User: The target is a DUF6876 domain-containing protein from Flavobacteriaceae.

Target sequence: MNTERIRHELAGFQATGQLYRYPYFNFIYTDGIKLMAELCKADWLVTDSAIQAMDLMKQSAFVTIDLFKEGDTAKIDYSDGNGNILHRQGYSFTDFPLETFRMYFVNNTLLLPSEY

Starting nanobody, numbered sequentially along its chain: QVQLQESGGGLVQAGGSLRLSCAASGTTVGRHNMGWYRQAPGKEREFVAAILRGGITNYADSVKGRFTISRDNAKNTVYLQMNSLKPEDTAVYYCAVDVFDESSGIFEIYWGQGTQVTVSS

Structure prediction before any mutation:
Amino acid sequence: MNTERIRHELAGFQATGQLYRYPYFNFIYTDGIKLMAELCKADWLVTDSAIQAMDLMKQSAFVTIDLFKEGDTAKIDYSDGNGNILHRQGYSFTDFPLETFRMYFVNNTLLLPSEY
Amino acid sequence: QVQLQESGGGLVQAGGSLRLSCAASGTTVGRHNMGWYRQAPGKEREFVAAILRGGITNYADSVKGRFTISRDNAKNTVYLQMNSLKPEDTAVYYCAVDVFDESSGIFEIYWGQGTQVTVSS
Repeated sequence: MNTERIRHELAGFQATGQLYRYPYFNFIYTDGIKLMAELCKADWLVTDSAIQAMDLMKQSAFVTIDLFKEGDTAKIDYSDGNGNILHRQGYSFTDFPLETFRMYFVNNTLLLPSEY
Repeated sequence: QVQLQESGGGLVQAGGSLRLSCAASGTTVGRHNMGWYRQAPGKEREFVAAILRGGITNYADSVKGRFTISRDNAKNTVYLQMNSLKPEDTAVYYCAVDVFDESSGIFEIYWGQGTQVTVSS
């Protein structure tokens, strides 16, 4: 599946109401996040981002998670949704298929913007 | 079948150090999120440390700066270096691995049998 198709499916995804518990750290993820992990082969992004965002809940009840890819490298910006960056994580290598990608973390739940 | 075997526990005086090992079989440690939990008598199992597939490490607040998680892919083993041990670190320590099924999008957790750490004052 190419990048354009993946982006389209994720941007328009509507949740069925099913939620999934990640038992190791007890965060919740949605149908849309499950779909992203399947399409992008990115279980690492689910766990890395949710676990980091759980720590950041001490500072903000709402965390925006923005991935930016530059070639084979990536960074993730965690913000409070008000323009304040809470944390930045760099990756020296990634095979993530999308150039940019956004998620939200709120109420101990990782979700797509289309599911908010 | 995924199997995890902890070792390295024992009795140690406060301020001392221990290194726990978790040898894995039926899976490759470098391809999964792995970590350590602990359970003291009469308490629920609590998170200690994790090393994620993406290379990020995470620690419970109570152990930050004292404990270090690492892995050795050649030995298929995860370690927990425990320094400046306190009596409140006394617990059974469990190694854990999550296995993501890409076709279902579901994480499953496998646990080791545990190794006892006892810190005396």

All structures and binding effects discussed here are computed predictions, and none is a measurement.

The first trial is G35R. In the binder's CDR1, Gly35 makes a backbone hydrogen bond to target Tyr24. How would the substitution fare against the starting design?

Advisor: Likely worse. The variant has no reliable modelled placement, so its contacts are unknown. Glycine lets the target approach the backbone closely, and a long, charged arginine may crowd out Tyr24.

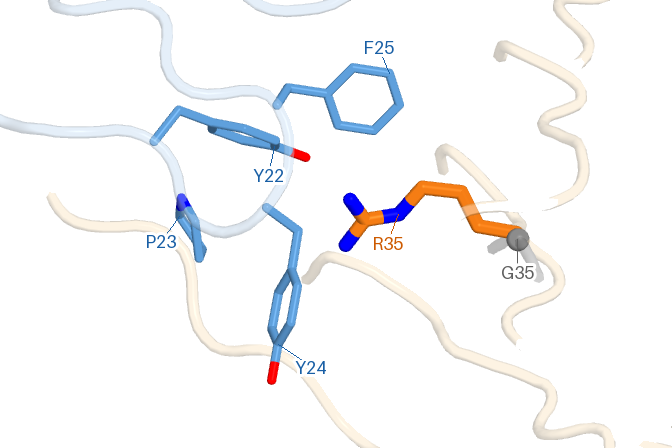
G35R beside target Tyr22, Pro23, Tyr24 and Phe25, with the old side chain gray, the new one orange and target residues blue. Dashes in these pictures mark polar contacts in a single prediction; a bond that most other predictions lack is treated as absent in the text.

User: Evaluate D98N with I106S, both in CDR3. Asp98 hydrogen-bonds to and rests against target Tyr22, while Ile106 touches target Tyr20.

Advisor: The pair probably underperforms the starting design, and no dependable pose emerges. Removing the charge could weaken the bond to Tyr22, and serine offers Tyr20 little nonpolar surface, but neither substitution can be singled out.

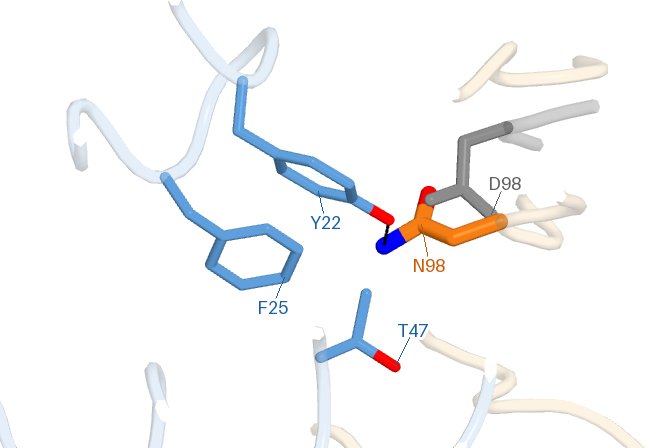
D98N with target Tyr22, Phe25 and Thr47.

User: Arg53 in CDR2 forms a salt bridge with target Asp43. Does R53S, together with D98G at the contact with target Tyr22, improve binding, or is it a liability?

Advisor: It's a predicted liability, so the starting design remains the current lead. The binding arrangement is uncertain. Serine cannot form a salt bridge and glycine has no side chain to offer Tyr22, so either loss could be responsible.

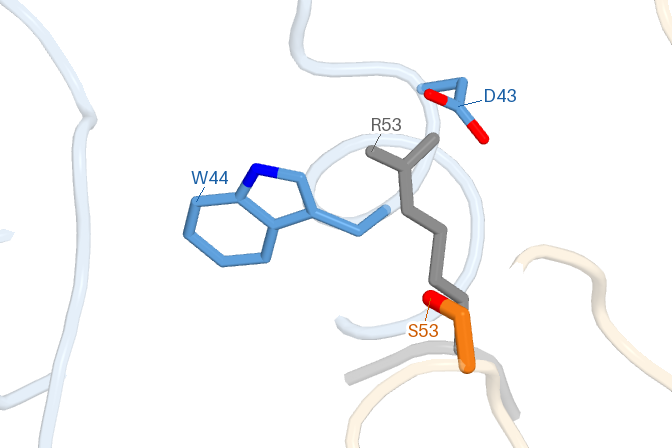
R53S near target Asp43 and Trp44, with the variant laid onto the earlier design's pose.

User: Say we make A96G in CDR3, where the alanine sits against target Tyr24. Gain, loss or no real change?

Advisor: A large predicted gain, and A96G enters the current lead. Gly96 has no persistent target contact in this model, but binder Trp111 now meets Tyr24. Removing the methyl group plausibly gives the tyrosine room to settle against the binder.

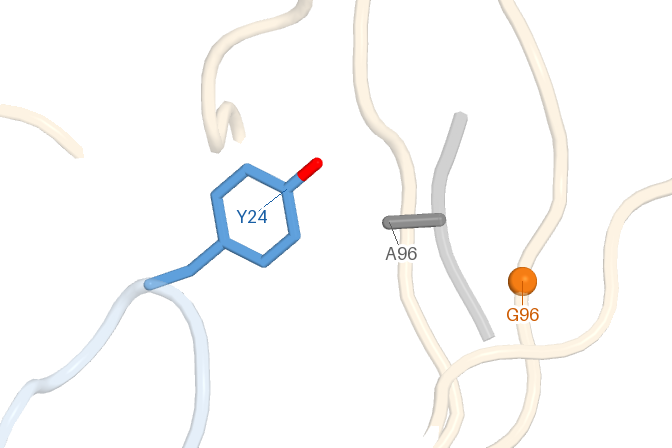
A96G next to target Tyr24.

User: Asn33 in CDR1 now hydrogen-bonds to target Tyr22. If I introduce N33V, does binding go down?

Advisor: Yes, it is predicted to drop, so Asn33 stays. Valine touches target Tyr24 and Thr47 but cannot make that hydrogen bond. Binder Asn58 also leaves target Ile51, and binder Trp111 leaves Tyr24. In these surroundings, the new nonpolar contacts apparently don't repay the losses.

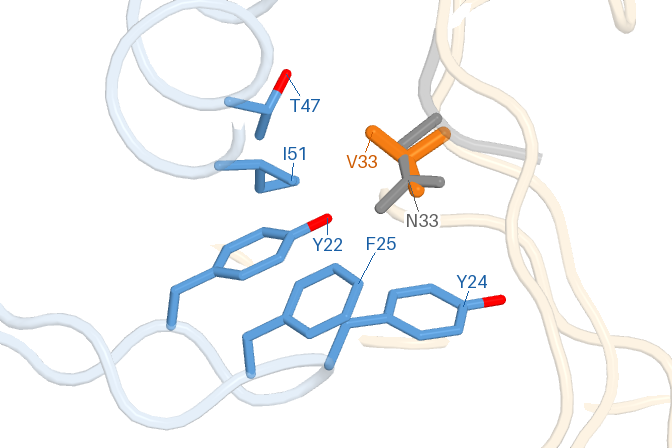
N33V among target Tyr22, Tyr24, Phe25, Thr47 and Ile51.

User: Leu52 in CDR2 lies against target Asp48 and Ile51. Were the binder to carry L52N, how would it fare relative to the current lead?

Advisor: Likely better, and L52N is carried forward. Asn52 touches target Phe25 and Ile51. Binder Arg53 gains a salt bridge to target Asp48, while binder Ala50 and Ile56 reach target Tyr24 and Ile51, respectively. Some contacts go, including binder Phe47 with target Phe25 and Arg53 with target Trp44. A smaller, polar residue may suit the edge of Asp48 better and let CDR2 reseat.

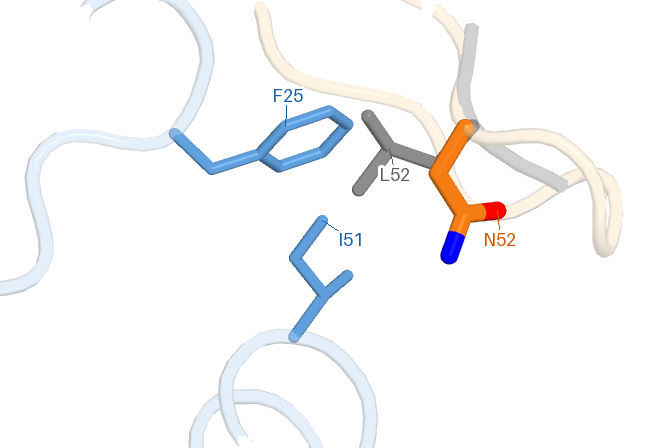
L52N with target Phe25 and Ile51, with the old binder laid onto the new pose.

User: Evaluate N33V combined with I51L. Asn33 currently hydrogen-bonds to target Tyr22 and Thr47, and the binder's own Ile51, in CDR2, only grazes target Phe25.

Advisor: This probably outperforms the current lead, and both substitutions are kept. Val33 nestles among target Tyr22, Tyr24 and Phe25, while Leu51 still only grazes Phe25. A compact nonpolar side chain suits that aromatic cluster, yet N33V alone scores as a setback in the earlier background. The difference could come from Asn52, Leu51 or both.

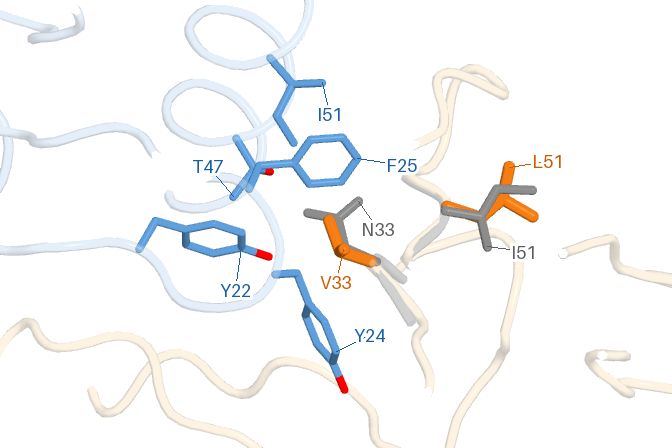
N33V and I51L, with target Tyr22, Tyr24, Phe25, Thr47 and Ile51.

User: Val97 in CDR3 makes a backbone hydrogen bond to target Tyr24. Does V97F help binding or hinder it?

Advisor: Neither; it's predicted to be neutral, and Val97 stays. Phe97 only brushes Tyr24, so the ring seems to add little. Binder Asp98 loses its contact with Tyr24 and binder Phe107 its backbone bond to target Tyr29, without evident cost.

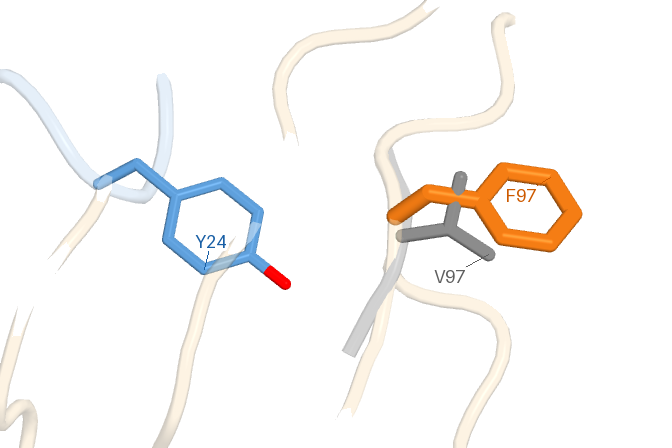
V97F beside target Tyr24.

User: Say we put I109L into CDR3, where Ile109 rests on target Pro23 and Tyr24. Gain, loss or no real change?

Advisor: A predicted loss. Leucine touches the same residues, but binder Val97 loses its backbone bond to Tyr24 and binder Asp98 its contact there, while binder Gly35 gains a backbone bond to it. Isoleucine's branching may fit better, though the contacts don't clearly explain the result.

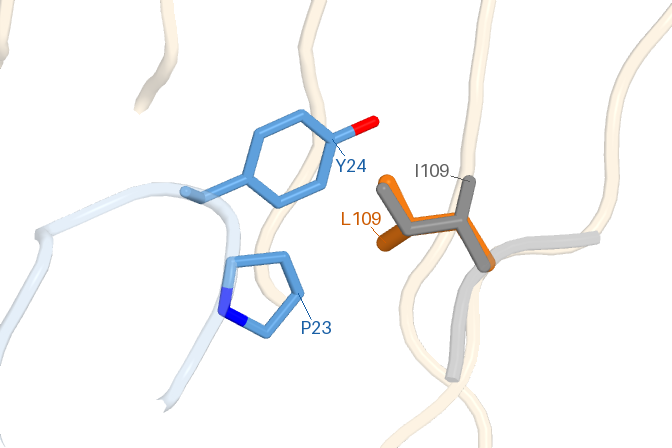
I109L against target Pro23 and Tyr24.

User: Phe107 in CDR3 contacts target Tyr22, Tyr29, Asp43, Val46 and Thr47, with a backbone bond to Tyr29. With F107I, does binding go down?

Advisor: Yes, the prediction is a drop. Isoleucine keeps the backbone bond and still reaches Tyr22, Asp43 and Val46, but no longer lies against Tyr29 or Thr47. Binder Gly105 also loses its bond to Tyr29. New contacts from the loop to target Lys34 and Lys41 don't compensate, suggesting that this pocket favors a broad, flat ring.

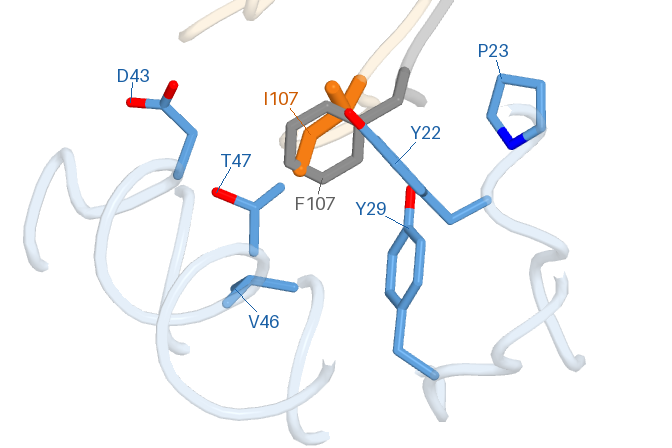
F107I among target Tyr22, Pro23, Tyr29, Asp43, Val46 and Thr47.

User: Val33 sits among target Tyr22, Tyr24 and Phe25. How would V33L compare with the current lead?

Advisor: Likely far worse. Leucine keeps Phe25 but trades the tyrosines for target Thr47 and Ile51. Binder Phe47 and Ala50 lose Tyr24, and binder Asn52 shifts from Phe25 to target Asp48. The longer side chain seems too big for the cluster and may displace the neighboring binder surface.

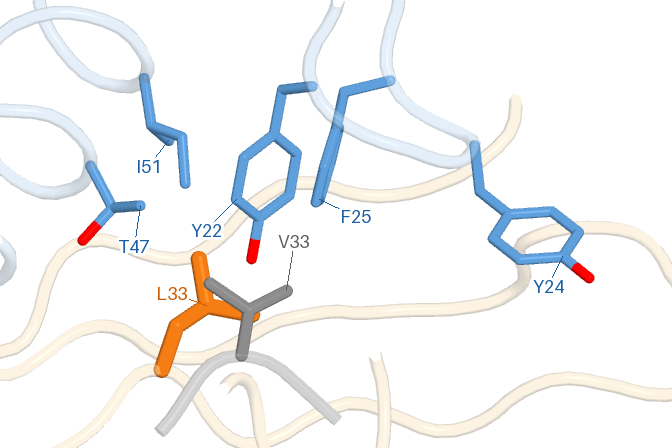
V33L with target Tyr22, Tyr24, Phe25, Thr47 and Ile51.

User: Evaluate S104G with G105S in CDR3. Ser104 skims target Lys34, and Gly105 makes a backbone bond to target Tyr29.

Advisor: The pair probably underperforms the current lead. Gly104 gains a backbone bond to Lys34, and binder Ile106 also reaches that lysine. Ser105 touches Lys34 and hydrogen-bonds to target Glu38, but loses the Tyr29 bond. Moving the glycine may change the loop's preferred shape, although the contacts alone don't account for the decline.

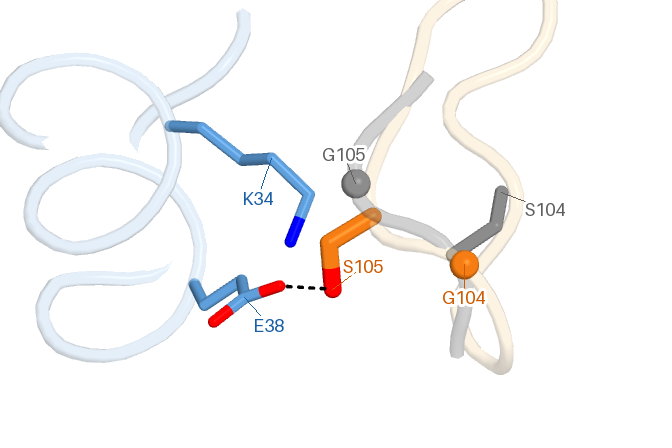
G105S and S104G near target Lys34 and Glu38.

User: Asn58 in CDR2 hydrogen-bonds to the backbone of target Tyr24 and touches target Phe25. Gly96 now has its own backbone bond to Tyr24. Is N58K with G96Y an improvement or a liability?

Advisor: A severe predicted liability, with no trustworthy pose. Tyrosine could fill the space that A96G appears to open, and lysine may be too long to reproduce asparagine's bond. Their separate effects are unknown.

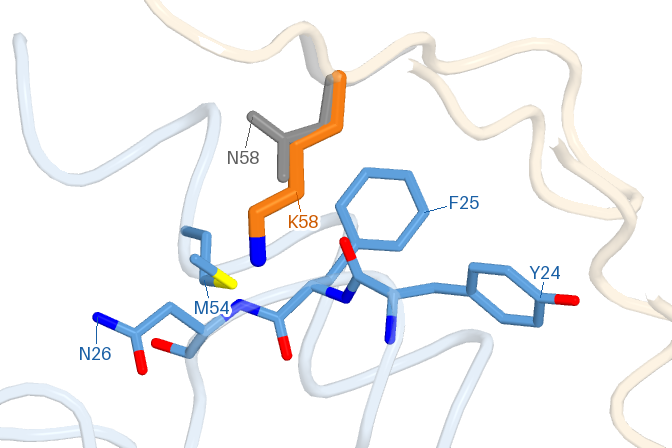
N58K near target Tyr24, Phe25, Asn26 and Met54, with the variant laid onto the earlier design's pose.

User: Say we make G105E alone, at the glycine whose backbone bonds to target Tyr29. Gain, loss or no real change?

Advisor: No real change is predicted, so Gly105 stays. Glu105 loses that bond and lies against target Lys34 and Glu38, and binder Ile106 picks up Lys34. Attraction to the lysine may offset repulsion from Glu38. This also suggests that losing the Tyr29 bond is not enough to explain the result for S104G with G105S.

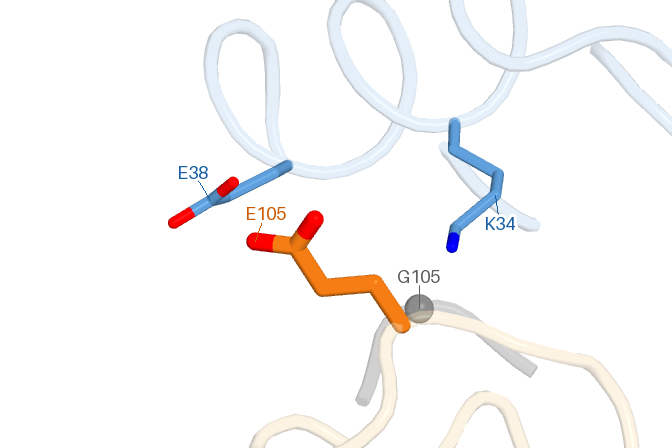
G105E beside target Lys34 and Glu38.

User: Asn52 touches target Phe25 and Ile51. If I restore leucine with N52L, does binding go down?

Advisor: Yes, it is expected to fall sharply. Leu52 keeps only Ile51. Binder Val33 loses target Tyr22 and Phe25, and binder Ala50 loses target Tyr24, although binder Gly35, Tyr37 and Phe47 regain contacts seen in the starting design. Asn52 thus seems to support the seating in which Val33 fits, consistent with valine faring poorly whenever it accompanies Leu52.

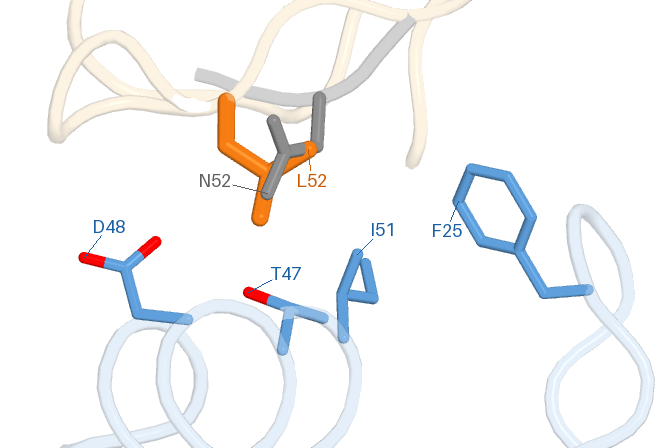
N52L with target Phe25, Thr47, Asp48 and Ile51.

User: How would N52D with D98S fare relative to the current lead? Asn52 lies against target Phe25 and Ile51, while Asp98 hydrogen-bonds to target Tyr22 and touches both it and target Tyr24.

Advisor: Likely on par, so neither is adopted. Both new residues keep those contacts, although Asp52 brings a like charge near target Asp48. Binder Val97 and Gly105 lose their backbone bonds to the target, and binder Gly35 gains one. Small size and polarity may matter more than charge at these positions, though opposing effects could be cancelling.

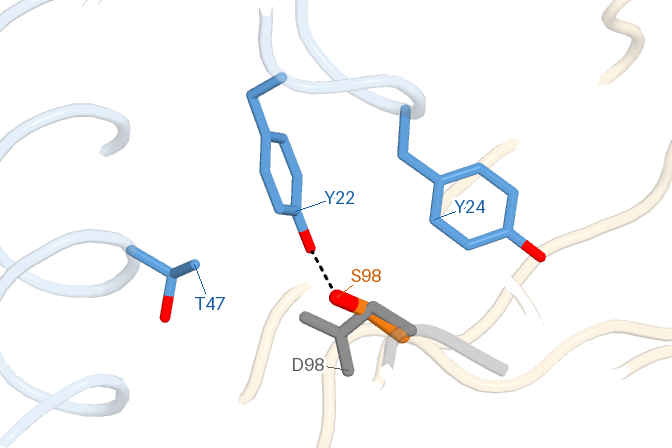
D98S with target Tyr22, Tyr24 and Thr47.

User: Evaluate E102H in CDR3, where Glu102 makes only glancing contact with target Glu38 and Lys41.

Advisor: It probably matches the current lead, so Glu102 stays. Histidine merely skims target Glu38 and Asp43. This position seems too peripheral for the exchange to matter.

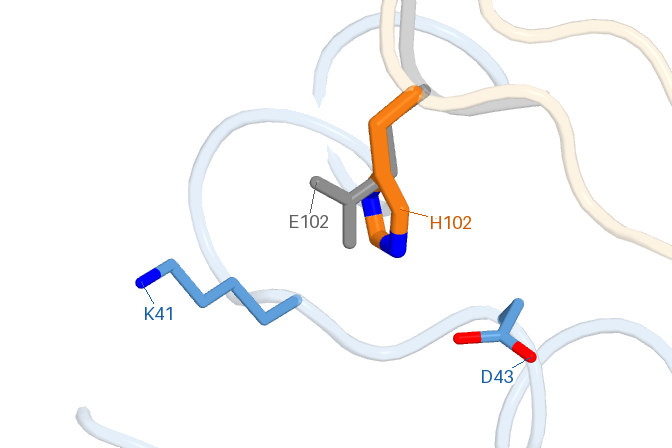
E102H near target Lys41 and Asp43.

User: Which design is best overall, and what does this target want from a binder?

Advisor: The best carries A96G, L52N, N33V and I51L. It is predicted to bind far better than the starting design, and its interface is modelled with confidence.

Final sequence: QVQLQESGGGLVQAGGSLRLSCAASGTTVGRHVMGWYRQAPGKEREFVAALNRGGITNYADSVKGRFTISRDNAKNTVYLQMNSLKPEDTAVYYCGVDVFDESSGIFEIYWGQGTQVTVSS

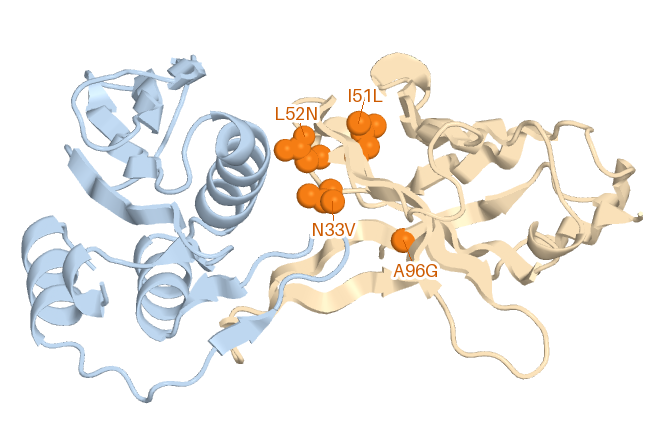
The whole final complex, with the target pale blue, the binder pale orange and side chains that differ from the start shown as orange spheres.

The predictions favor a close fit around the target's loop of Tyr22, Pro23, Tyr24 and Phe25. On the binder, that means glycine at 35 and 96, isoleucine at 109, and a compact valine at 33 paired with a small polar residue at 52, the combination modelled alongside Leu51. Binder Tyr37, Phe47 and Ala50 help enclose Tyr24, while Asn58 bonds to its backbone. A small hydrogen-bonding side chain at binder position 98 suits target Tyr22.

Beside that loop, they favor an aromatic ring at binder position 107, reaching target Tyr29 and the helix bearing Asp43, Val46 and Thr47. Binder Arg53 pairs with target Asp48, though its contribution is never isolated. Binder positions 97, 102 and 105 tolerate the single substitutions tried without gaining from them.

The predictions argue against leucine at binder positions 33, 52 or 109, isoleucine at 107, and added bulk at 35 or 96, where target Tyr24 appears to need room.